Side-chain swaps in a minibinder against a MOSC domain protein

The target is a MOSC domain-containing protein from Gammaproteobacteria, and the sequence used here may be a single domain of it. The binding site consists mostly of loops, together with several helical residues and one from a strand.

Target sequence: MKKIIGKIDSLFLGVIEEELIKRSVKQLEFRLDGVIGDRHAGFERVTWEGDDKQVANTLRRNERQWSAVSSEELDEISEKMNLRVPLNAGDIGANFCVSGANNFSKLPKGTIFKFDSGVELIVEEYNPPCLGMSKNLAQKILDKNGNVLDETLFLQVAKYLRGLVGVVEVPGIIHKNDEFLIIPYTSPRWAKNQ

The starting design is a helical minibinder of 92 residues: GKAAQKLFKKLRKFLKKLDKIAKKKVDKKQYKIAKKMIKDFMRLTNIFEKGDFDADDVQMLKNQGKEFERKVPALAEDLREFFQLLKDYENQ

All structures and binding effects here are computed, and however plausible, none has been measured. Each candidate is made from the best design so far, called the template, and compared with it.

The first candidate carries the swap R43L. Arg43, in helix 2 of the binder, forms salt bridges with the target's Asp150 and Glu151. Predicted binding is weaker, and the template stays. The model cannot place this variant reliably, but the loss of a positive charge facing two carboxylates is a plausible cause.

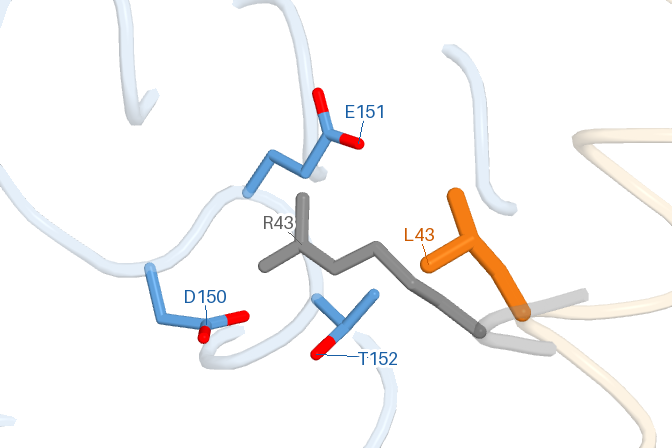
R43L beside target Asp150, Glu151 and Thr152, with the old side chain gray, the new one orange and target residues blue. Each close-up shows one of several predicted models, with close polar atoms joined by dashes; the text goes by what most predictions agree on, which may be fewer bonds.

D54L changes a binder loop residue, Asp54, which hydrogen-bonds to the target's Tyr160. By the model, this candidate is far less likely to bind, and it is dropped. No dependable complex emerges. Leucine's side chain cannot accept a hydrogen bond, which suggests that the polar contact matters.

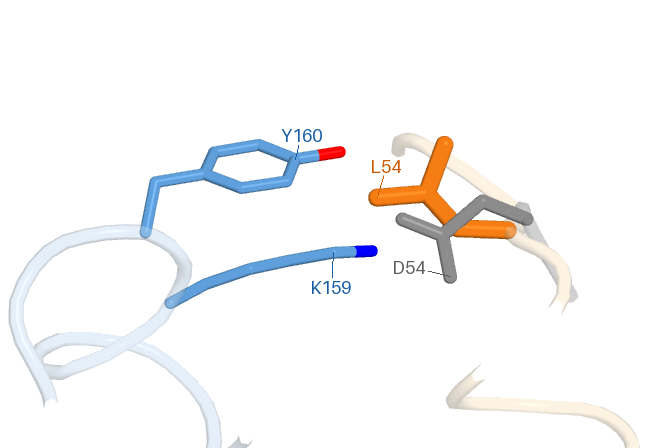
D54L laid onto the earlier design's pose, near target Lys159 and Tyr160.

F83Y adds a hydroxyl to Phe83, a residue in binder helix 4 with no steady target contact. The swap is predicted to improve binding and enters the template. Tyr83 rests against the target's Glu49 and Gly50, and the binder shifts position. Its Arg43 gains contact with target Thr152 but loses the bridge to Asp150, while binder Lys36 and Lys66 let go of target Glu151 and Glu49, respectively. A ring with a polar tip may suit this acidic loop, though the benefit could also come from the shift as a whole.

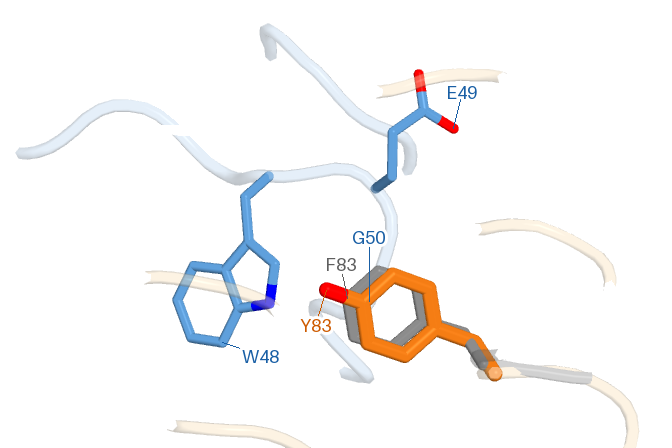
F83Y with the old binder laid onto the new pose, near target Trp48, Glu49 and Gly50.

I47L+R80A alters two binder helices. Ile47 in helix 2 lies against the target's Thr152 and Gln156, and Arg80 in helix 4 both touches and forms a salt bridge with target Glu49. The pair is inferior by the score and is not kept. Leu47 retains only Gln156, and Ala80 has no lasting contact. Losing the bridge could be costly, but this comparison alone cannot separate the swaps.

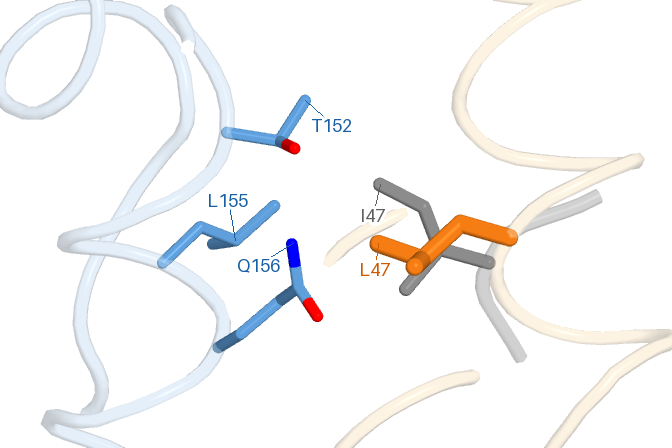
The I47L swap of the pair, with target Thr152, Leu155 and Gln156.

M60G removes the side chain of Met60, which reaches from binder helix 3 to the target's Pro129, Leu155 and Lys159. The candidate is expected to be a weaker binder, so methionine stays. Gly60 holds none of these contacts. It probably leaves a gap in the nonpolar packing and may also loosen the helix.

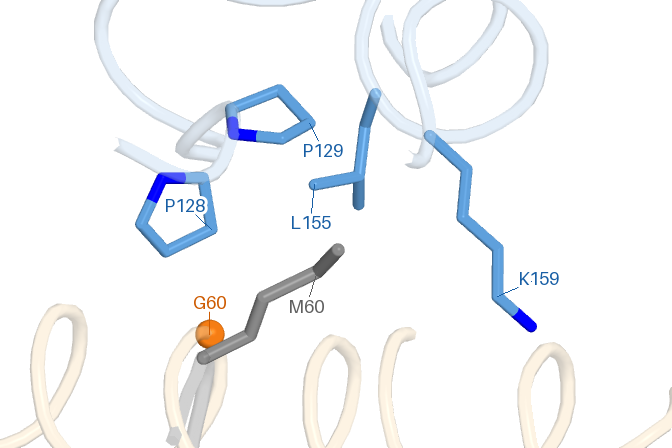
M60G among target Pro128, Pro129, Leu155 and Lys159.

D57Q+M60F replaces the same methionine along with its helix 3 neighbor Asp57, a salt-bridge partner of target Lys159. Predicted binding is much weaker, and neither swap is retained. The binder's placement is uncertain. Glutamine lacks the negative charge, and a rigid ring may not fit where flexible methionine does, so either could be responsible.

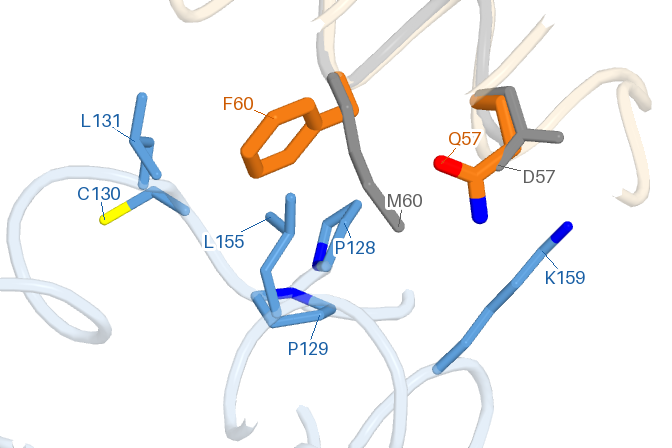
D57Q+M60F laid onto the earlier design's pose, near target Pro129, Leu131, Leu155 and Lys159.

I47L now appears alone, at the binder position touching target Thr152 and Gln156. It is superior by the score and joins the template. Leu47 again touches only Gln156, so the contacts do not explain the gain. The result does point to R80A as the harmful half of the earlier pair, probably through loss of the bridge to target Glu49.

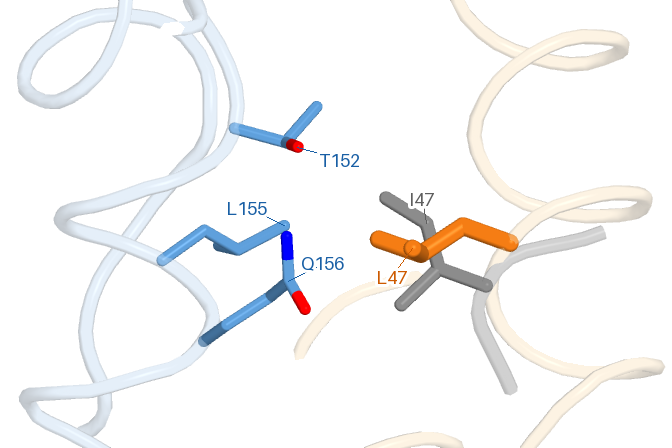
I47L beside target Thr152, Leu155 and Gln156.

D52F puts an aromatic ring in place of Asp52, a binder loop residue that only grazes target Lys159. This is predicted to impair binding severely, and the template is unchanged. The model finds no convincing arrangement of the two proteins. So faint a contact hardly accounts for the loss; perhaps aspartate helps shape the loop that also carries binder Asp54.

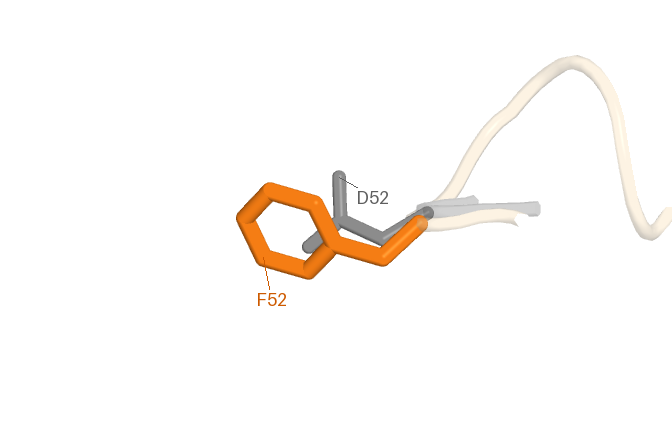
D52F, with no target residue close enough to be drawn.

Q64Y enlarges Gln64, in binder helix 3, which lightly brushes the target's Leu131. The candidate is far inferior by the score and is set aside. Yet Tyr64 packs against that leucine, and binder Arg43 regains its bridge to target Asp150. These contacts leave the loss unexplained, a reminder that added contact need not mean a better design.

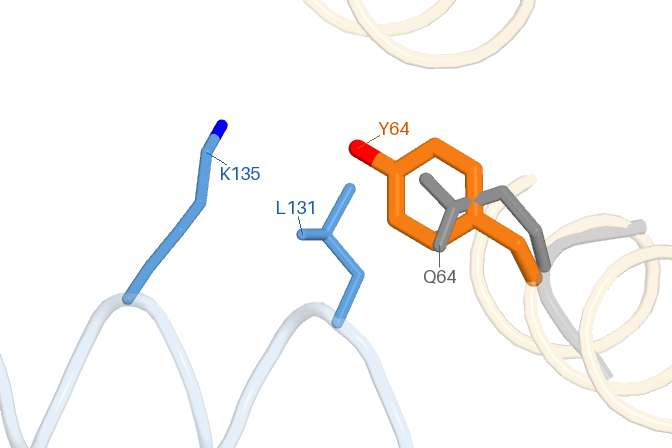
Q64Y near target Leu131 and Lys135.

R43Y returns to binder Arg43, which in this template pairs with target Glu151 and leans on Thr152. A much weaker binder is expected, so arginine remains. Tyr43 makes no consistent contact with the target. Its stiff ring seems to give up the arginine's interactions without supplying any of its own.

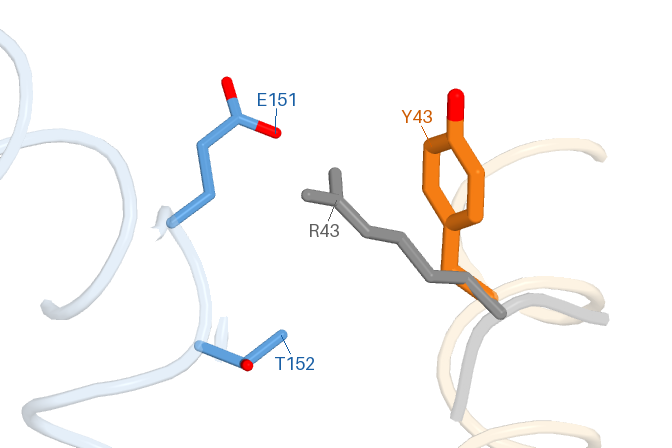
R43Y beside target Glu151 and Thr152.

R43K+L47I exchanges that arginine for lysine and restores isoleucine at binder Leu47, which touches target Gln156. The model rates this candidate less likely to bind, and it is discarded. Lys43 keeps both of the arginine's contacts, and Ile47 reaches target Thr152 as well as Gln156. Undoing the favorable I47L may be enough to explain the decline, so lysine cannot be judged on its own.

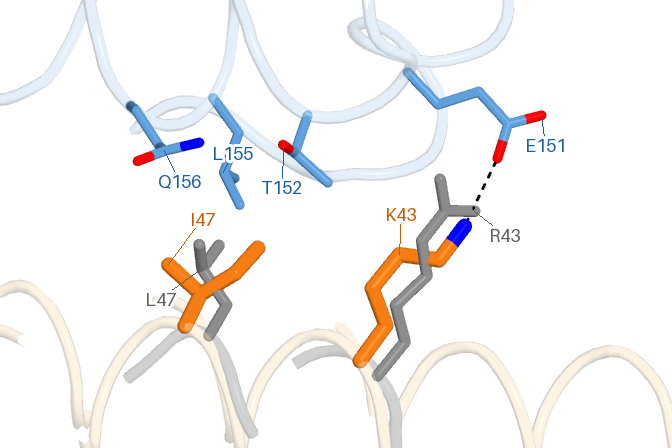
R43K+L47I with target Glu151, Thr152, Leu155 and Gln156.

R43V puts a small, branched side chain where binder Arg43 meets target Glu151 and Thr152. Predicted binding is about the same, and the template keeps arginine. Val43 only skims the target's Leu131, Glu151 and Thr152. The salt bridge thus appears dispensable in this template, and tyrosine's poor showing more likely reflects size or shape than missing charge.

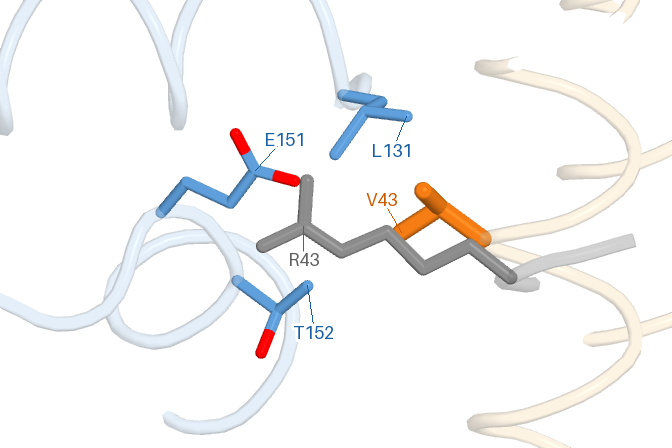
R43V near target Leu131, Glu151 and Thr152.

D54A+A76E combines swaps in a binder loop and helix 4. Asp54 by now forms a salt bridge with target Lys159, besides hydrogen-bonding to and lying against Tyr160, whereas binder Ala76 just reaches target Glu49. The pair is predicted to impair binding greatly and is rejected. No trustworthy pose results. Losing Asp54 is a likely cause, given D54L, but a new carboxylate near target Glu49 could contribute.

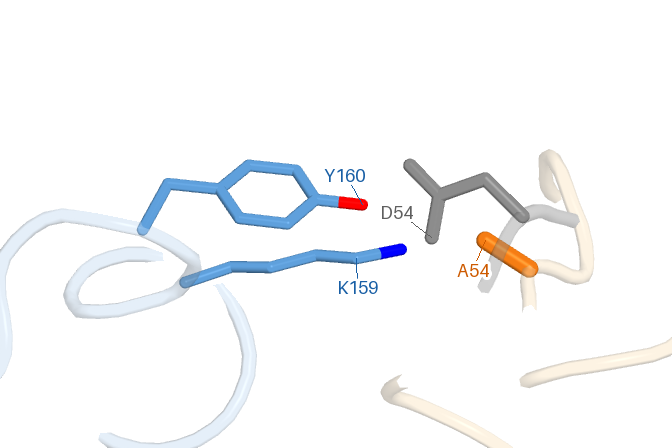
The D54A swap of the pair, with target Lys159 and Tyr160.

E77K reverses the charge of Glu77, in binder helix 4, which sits close to the similarly charged target Glu49. By the model, the candidate is more likely to bind, and it becomes the template. Lys77 makes only glancing contact with that glutamate, so relief of repulsion is a likelier reason than any new bond.

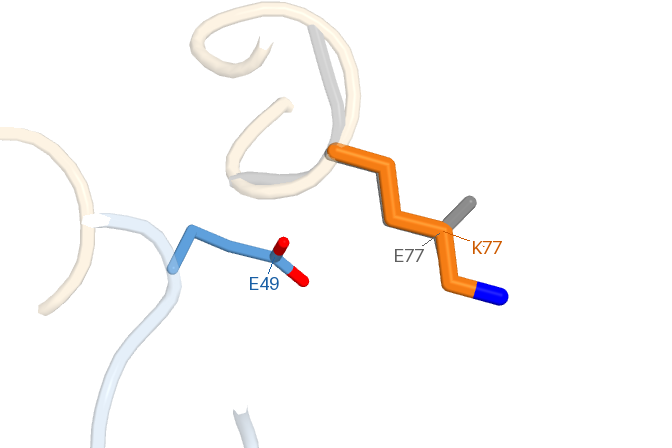
E77K beside target Glu49.

R43L is tried on this template, where binder Arg43 still bridges to target Glu151 and touches Thr152. The candidate is roughly equal by the score and is not adopted. Leu43 settles against the target's Leu131, Glu151 and Thr152, and this packing may offset the lost bridge. The same swap is unfavorable in the starting design, perhaps because there, before the binder shifts, arginine also pairs with target Asp150.

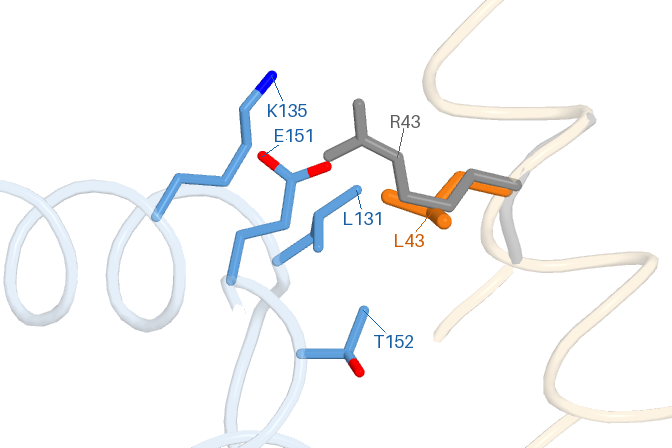
R43L among target Leu131, Lys135, Glu151 and Thr152.

D56H+M60V changes two residues in binder helix 3. Asp56 lies against the target's Lys159 and Tyr160, and Met60 against the target's Pro129 and Leu155. Predicted binding is stronger, and both swaps are kept. His56 hydrogen-bonds to target Tyr126 and the backbone of Tyr160, and nestles among both tyrosines, Pro129 and Lys159. Val60 retains only target Leu155. Elsewhere, binder Asp52 gains a backbone hydrogen bond to target Lys159, and binder Lys66 approaches the like-charged target Arg64. Histidine's ring, able both to pack and to hydrogen-bond, may suit this patch, but neither swap is tested alone.

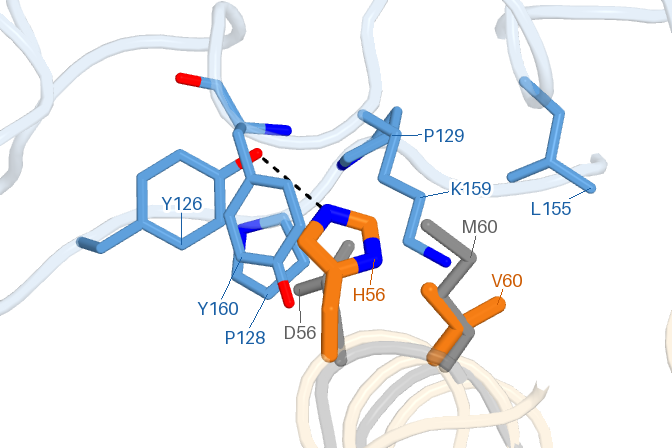
D56H+M60V with target Tyr126, Pro129, Leu155, Lys159 and Tyr160.

The best design overall carries I47L+D56H+M60V+E77K+F83Y. Its interface is modelled with confidence, and it is expected to be a far stronger binder than the starting design.

Final sequence: GKAAQKLFKKLRKFLKKLDKIAKKKVDKKQYKIAKKMIKDFMRLTNLFEKGDFDAHDVQVLKNQGKEFERKVPALAKDLREFYQLLKDYENQ

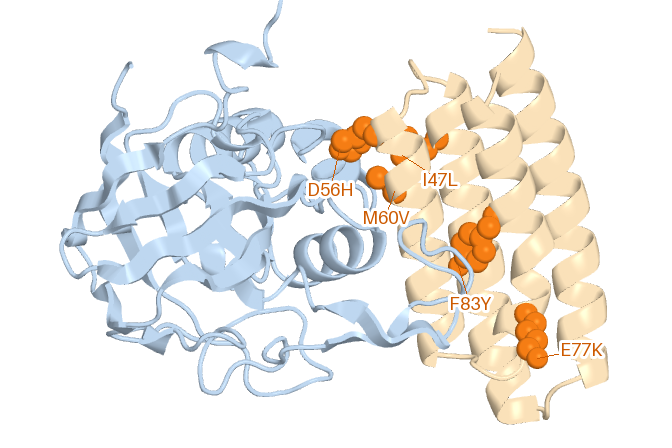
The whole final complex, with the target pale blue, the binder pale orange and side chains that differ from the start as orange spheres.

Against this target, the predictions favor a binder that presents acidic residues to the loop holding the target's Lys159 and Tyr160. Binder Asp52 and Asp54 are best left as aspartates, and probably Asp57 too, although it is changed only in a pair. Beside them in helix 3, the favored combination is histidine at 56, reaching target Tyr126, with a modest nonpolar side chain at 60 against target Leu155.

Around the target's Glu49, the predictions favor arginine at binder position 80, lysine over glutamate at 77, and tyrosine at 83. In binder helix 2 they prefer leucine to isoleucine at 47, while position 43 accepts arginine, leucine or valine in the later templates. They argue against hydrophobic replacements for the binder's loop aspartates, glycine at 60, and tyrosine at 43 or 64.